The target was a bacterial HTH arsR-type domain-containing protein.

Target sequence: MKTNHLESAKVFKAFCDETRLAILEMLQSGEKCACVLLEEVEVGQSTLSHHMKILLESGVISARKEGKWTYYSINEQGRKRALGLLQAITETPMLTGEADEKCCEKESVL

Starting minibinder sequence: GEEEEVELTEEEQEWLEMFFHNTGGLVEDDPEVQAVIEEMKEAVRKGKKLNFKASDPKYSEKQRYYIREMYEFIRLLRQ

All structures and outcomes described here were computed by a prediction model, and none was tested experimentally.

Trial 1 made the edits E69->L/L76->V in the binder's fourth helix. E69 had hydrogen-bonded to the backbone of target Q45 and S46 and to the S46 side chain, while L76 lay against target S46 and H50. The pair was predicted to diminish binding sharply, and the starting design remained the parent sequence. No reliable bound arrangement emerged. Leucine cannot supply glutamate's hydrogen bonds and valine has less reach than leucine, so either edit could have been responsible.

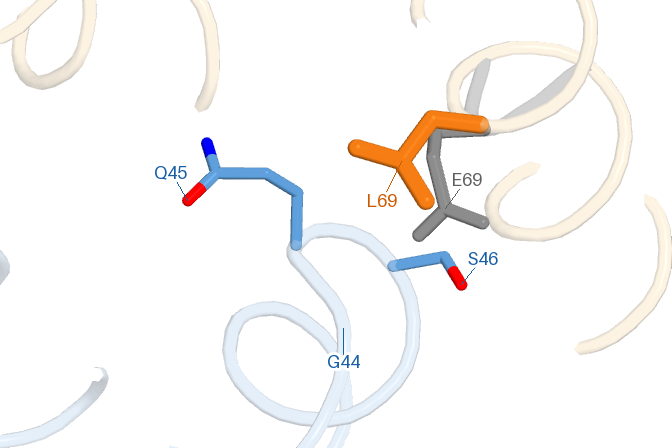
E69->L laid onto the parent's pose near target G44, Q45 and S46, with the old side chain in gray, the new one in orange and target residues in blue. Here and below, any dashes link polar atoms that lie close in one sampled model; some don't hold up in repeat predictions, and the text doesn't count them.

Trial 2 moved to the binder's second helix with W15->Y/L26->M. W15 had rested on target K53, L56 and E57, and L26 on target C35, L38 and W69. Together the edits were predicted to diminish binding greatly. Y15 stayed against K53 and hydrogen-bonded to E57 but lost L56, while M26 traded W69 for A34 and Q45. The smaller ring may have covered too little surface, though this trial could not separate the edits.

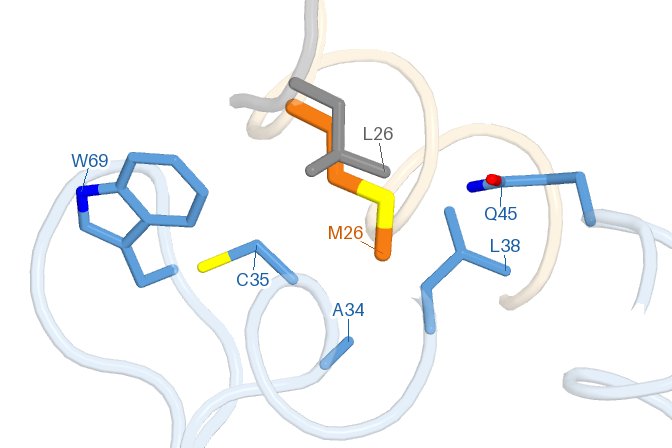
L26->M with target A34, C35, L38, Q45 and W69.

Trial 3 combined H21->Y/E69->L. Binder H21 had touched target K65, K68 and T70 and hydrogen-bonded to the backbone of target W69, and binder E69 had bonded to target Q45 and S46. The predicted effect was to diminish binding severely. The model could not place this variant with confidence. A second poor result with E69->L cast suspicion on the loss of glutamate's hydrogen bonds, but the bulkier tyrosine could also have contributed.

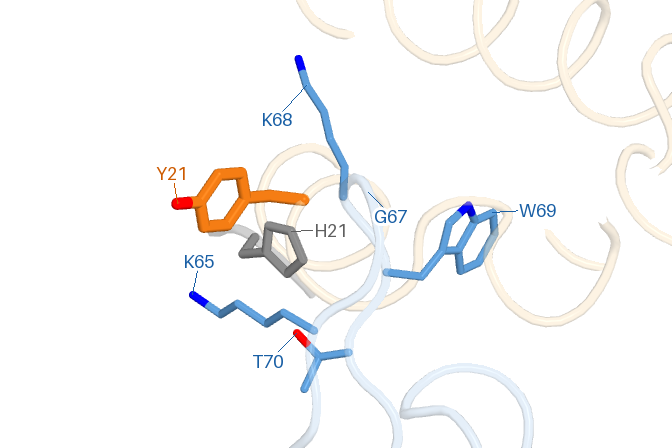
H21->Y with target K65, G67, K68, W69 and T70.

Trial 4 tested L26->M alone, replacing the leucine that met target C35, L38 and W69. Predicted binding was essentially unchanged, and the parent sequence was retained. Methionine kept C35 and L38 and exchanged W69 for A34, apparently an even trade between similar nonpolar side chains. That pointed to W15->Y as the likelier cause of the loss in trial 2.

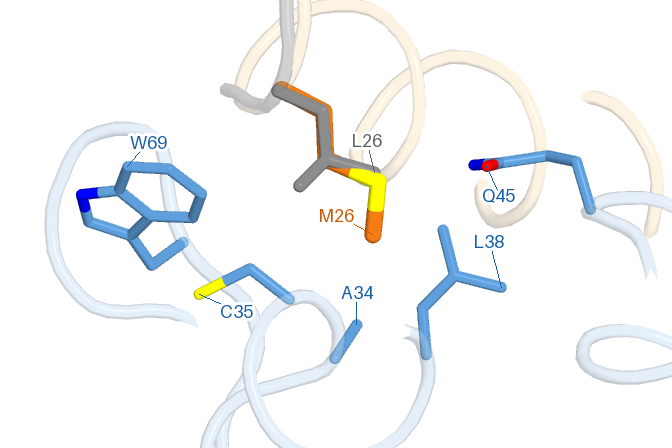
L26->M beside target A34, C35, L38, Q45 and W69.

In trial 5 the edits were W15->F/L76->V, shrinking the tryptophan over target K53, L56 and E57 and the leucine against target S46 and H50. They were predicted to diminish binding by a wide margin. The complex was too uncertain for contacts to be read. Both replacements stayed hydrophobic, which suggested that size or shape mattered at one or both positions.

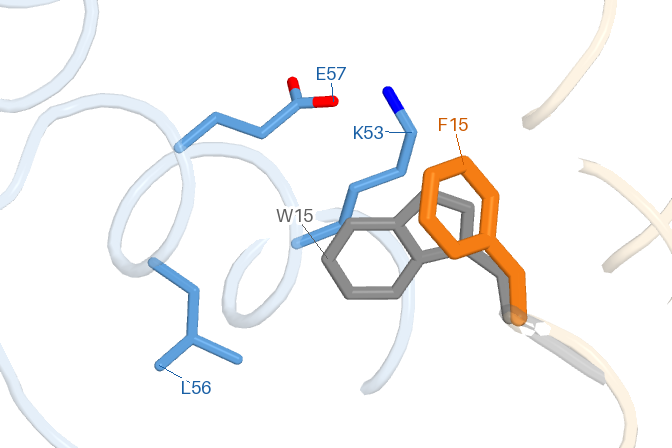
W15->F laid onto the parent's pose, with target K53, L56 and E57.

Trial 6 paired L26->M/Y65->K. L26 had contacted target C35, L38 and W69, whereas Y65, in the binder's fourth helix, only grazed target G44 and Q45. This combination was predicted to diminish binding heavily, and it yielded no dependable complex. Since L26->M had been neutral alone, Y65->K or its combination with methionine was implicated. The tyrosine's slight contacts did not explain so large an effect.

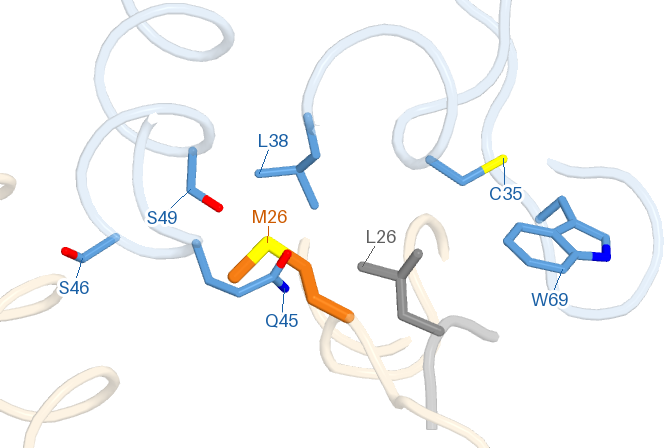
L26->M laid onto the parent's pose, with target C35, L38, Q45, S46, S49 and W69.

Trial 7 isolated W15->Y, at the binder position spanning target K53, L56 and E57. Even alone, the edit was predicted to diminish binding greatly. Tyrosine touched only K53. Tryptophan's broad double ring probably covered L56 and the aliphatic parts of both charged side chains in a way that a single ring could not.

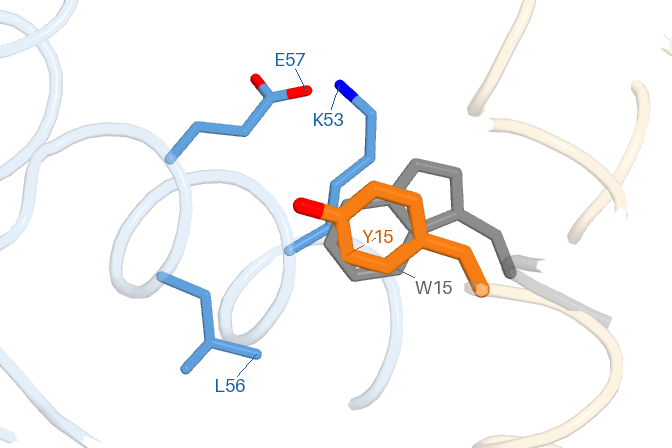
W15->Y with target K53, L56 and E57.

Trial 8 introduced L26->N/Q34->D. L26 had sat against target C35, L38 and W69, and Q34, in the binder's third helix, had no consistent contact with the target. The pair was predicted to boost binding, and the variant became the parent sequence. N26 touched target C35 and Q45, hydrogen-bonding to the C35 backbone and to Q45, while D34 stayed out of the interface. Nearby, binder M18 met target S49, binder T23 settled against target Q45, and binder N22 exchanged a hydrogen bond to target T70 for one to S49. The small amide plausibly satisfied polar groups that leucine could not, although an indirect contribution from D34 was not excluded.

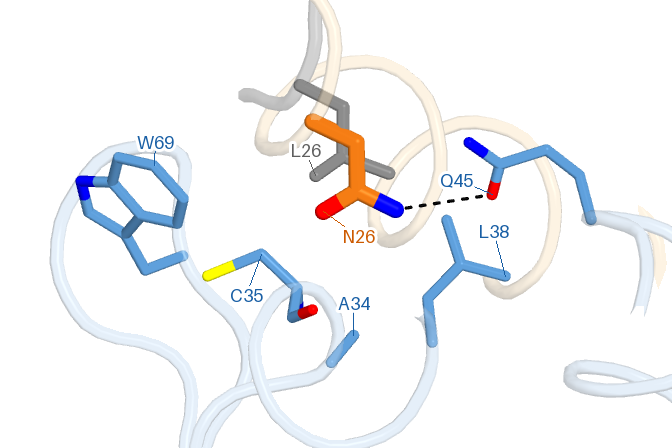
L26->N with target A34, C35, L38, Q45 and W69.

Trial 9 made the single edit F73->T in the binder's fourth helix, where the phenyl ring had lain across target S46, S49 and H50. It was predicted to diminish binding steeply. Threonine only brushed S46. Although these target residues are polar, they appeared to form a surface better covered by a large flat ring than by a short hydroxyl-bearing side chain.

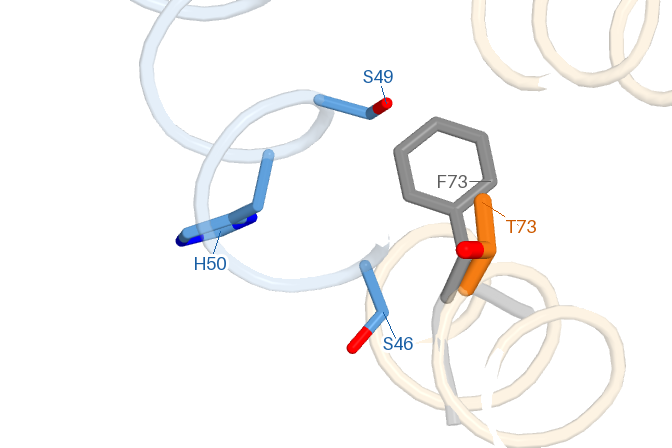
F73->T with target S46, S49 and H50.

Trial 10 applied F73->Q/L76->N to two binder residues that shared target S46 and H50, with F73 also reaching S49. The two amides were predicted to diminish binding drastically. No credible placement of the binder was found. Any hydrogen bonds they might have offered seemed not to replace the lost nonpolar cover, though the share of each edit was unknown.

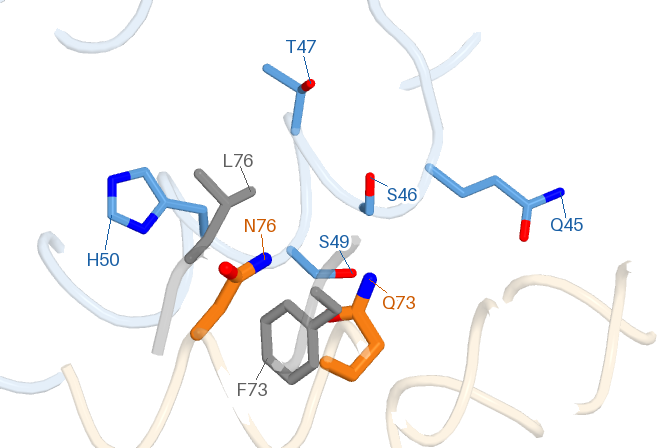
F73->Q/L76->N with target Q45, S46, T47, S49 and H50.

Trial 11 changed both interface helices with F19->L/E69->S. Binder F19 had contacted target Q45, S46 and S49, and binder E69 had hydrogen-bonded to Q45 and S46. The prediction was that the edits would diminish binding substantially. With the binding geometry unresolved, the cause could only be inferred: leucine lacks the flat ring, and serine may have been too short to reach glutamate's partners.

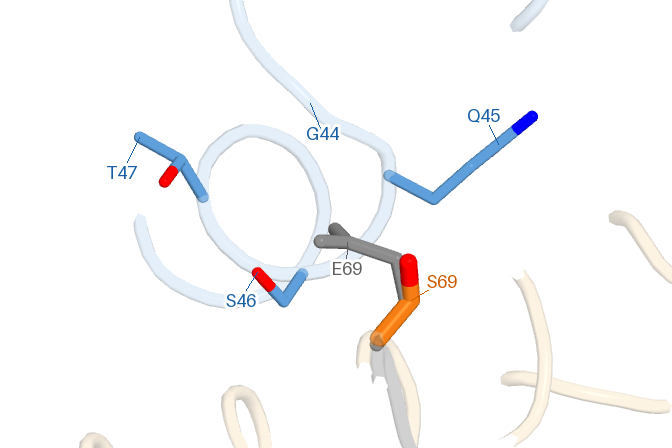
E69->S laid onto the parent's pose, with target G44, Q45, S46 and T47.

Trial 12 tried F73->V, again replacing the ring over target S46, S49 and H50. Valine was predicted to diminish binding greatly. It kept only S46, and binder M18 and F19 also lost S49, with F19 losing S46 too. New hydrogen bonds from binder H21 to the target W69 backbone and from binder N22 to target T70 did not compensate. Hydrophobicity without the ring's reach was apparently insufficient.

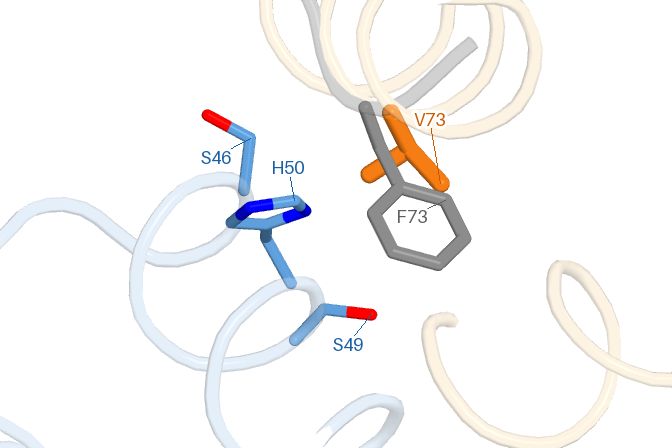
F73->V with target S46, S49 and H50.

Trial 13 made N22->E in the binder's second helix. The asparagine had touched target A34 and hydrogen-bonded to target S49 and Y72. This edit was predicted to boost binding and was carried into the parent sequence. E22 kept those interactions, added a hydrogen bond to target Q45 and fitted more closely against S49 and Y72, while binder E69 lost some contact with Q45. The longer side chain probably let its carboxylate accept hydrogen bonds from all three donors.

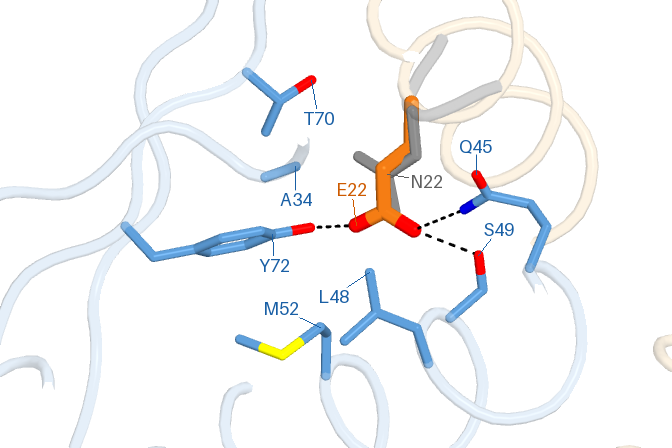
N22->E with target A34, Q45, L48, S49, M52, T70 and Y72.

In trial 14, F19->Y added a hydroxyl to the binder ring lying against target Q45, S46 and S49. That small addition was predicted to diminish binding sharply. Y19 hydrogen-bonded to Q45 through its own backbone and stayed against Q45 and S49, but left S46. Binder M18 lost target S49, and the hydrogen bonds from binder E22 to target Q45 and from binder N26 to the target C35 backbone disappeared. The site may have lacked room for the hydroxyl, forcing its neighbours to shift.

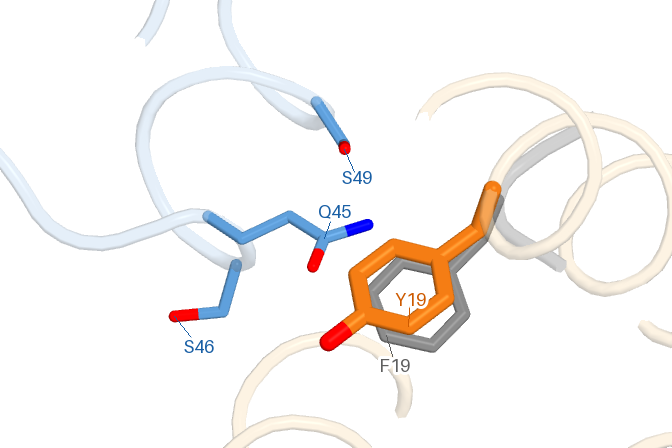
F19->Y with target Q45, S46 and S49.

Trial 15 put a charge against target S46, S49 and H50 with the edit F73->E. Glutamate was predicted to diminish binding severely, and the binder's position on the target became uncertain. As with the other replacements here, losing the ring's cover was a likely cause, perhaps compounded by the cost of burying a carboxylate.

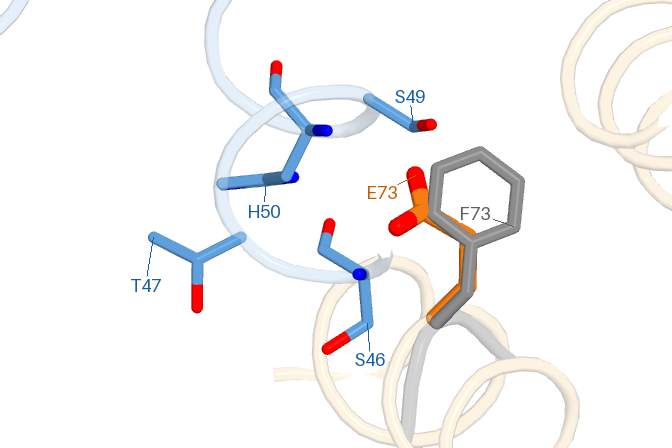
F73->E laid onto the parent's pose, with target S46, T47, S49 and H50.

Trial 16 made E22->D/N26->M. Binder E22 had hydrogen-bonded to target Q45, S49 and Y72, and binder N26 to target Q45 and the C35 backbone. The pair was predicted to diminish binding, though less than the earlier losses. D22 bonded to target T70 and Y72 but no longer to Q45 or S49. M26 touched target A34, C35, L38 and Q45 without hydrogen bonds, and binder H21 gained contact with T70. Both edits thinned the polar network around Q45, so either may have mattered.

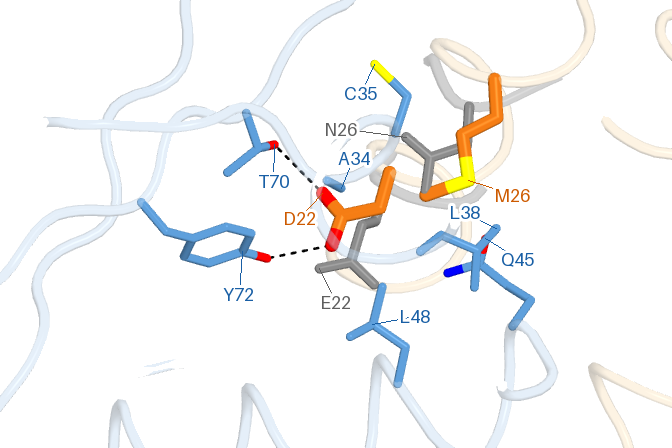
E22->D/N26->M with target A34, C35, L38, Q45, L48, T70 and Y72.

Trial 17 returned to the binder's fourth helix with E69->T/F73->N, replacing the glutamate bonded to target Q45 and S46 and the ring over target S46, S49 and H50. These edits were predicted to diminish binding heavily. No trustworthy complex was obtained. Removing F73 had been enough for such a loss in other trials, so this said little about threonine at position 69.

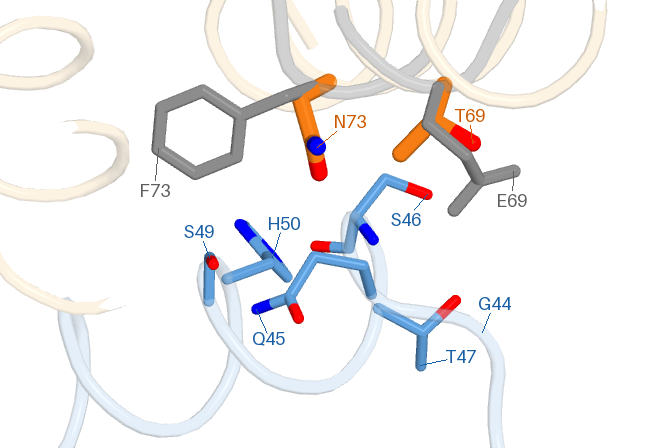
E69->T/F73->N laid onto the parent's pose, with target G44, Q45, S46, T47, S49 and H50.

Trial 18 combined W15->D/E22->Q. Binder W15 had covered target K53, L56 and E57, and binder E22 had bonded to target Q45, S49 and Y72. The variant was predicted to diminish binding greatly. D15 and binder E11 each formed a salt bridge with K53, but position 15 lost L56 and E57. Q22 kept hydrogen bonds to S49 and Y72 while losing Q45 and A34. The salt bridges seemed a poor substitute for tryptophan's surface, although the glutamine may have added to the loss.

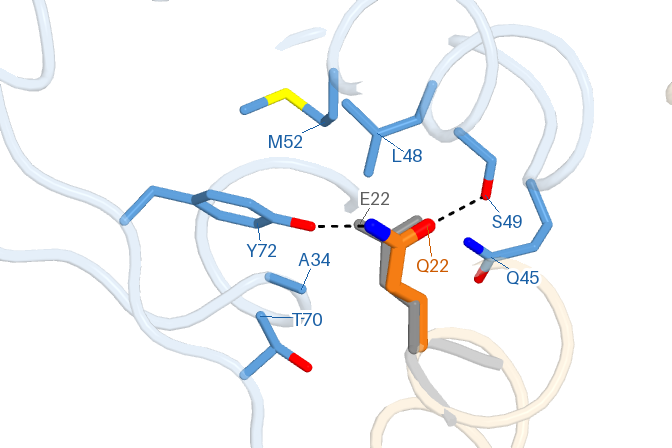
E22->Q with target A34, Q45, L48, S49, M52, T70 and Y72.

Trial 19 tested H21->F. In the parent sequence, this histidine touched target K65, K68 and W69 and hydrogen-bonded to target T70 and the G67 backbone. The edit was predicted to leave binding about the same and was not kept. F21 lay against K65 and K68 without hydrogen bonds, and binder E22 fitted less closely against target S49. Contact between the ring and the lysine chains may have offset the lost polar interactions.

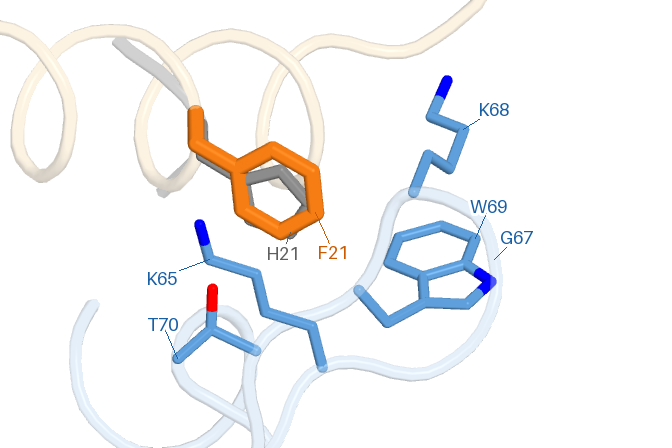
H21->F with target K65, G67, K68, W69 and T70.

The best design overall came from trial 13 and carried N22->E/L26->N/Q34->D. Together these edits were predicted to boost binding greatly over the starting design, and the interface was modelled with confidence.

Final sequence: GEEEEVELTEEEQEWLEMFFHETGGNVEDDPEVDAVIEEMKEAVRKGKKLNFKASDPKYSEKQRYYIREMYEFIRLLRQ

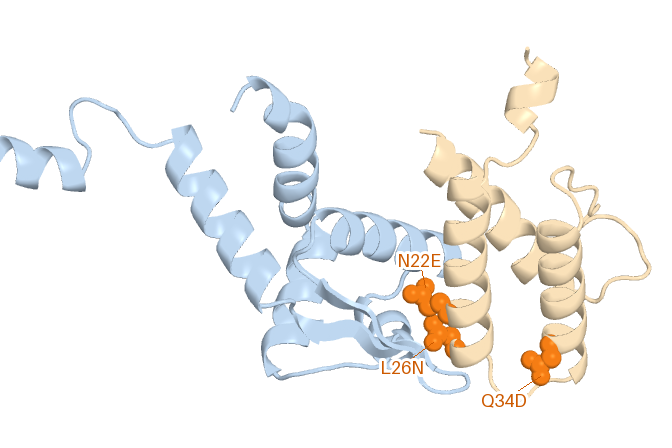
The final complex, with the target in pale blue, the binder in pale orange and side chains that differ from the start as orange spheres.

The predictions favored a binder with three aromatic anchors: W15 over target K53, L56 and E57, F19 against target Q45, S46 and S49, and F73 across target S46, S49 and H50. Beside these they favored hydrogen-bonding side chains of suitable length, with glutamate at binder position 22 reaching target Q45, S49 and Y72, and asparagine at position 26, introduced alongside D34, bonding to target Q45 and the C35 backbone. They also supported keeping binder E69 for its hydrogen bonds to target Q45 and S46, L76 against target S46 and H50, and Y65, although none of these was edited alone. Binder position 21 accepted either histidine or phenylalanine. The changes to avoid were smaller or charged side chains at positions 15 and 73, an added hydroxyl at position 19, and polar replacements for the rings chosen simply because the facing target residues were polar.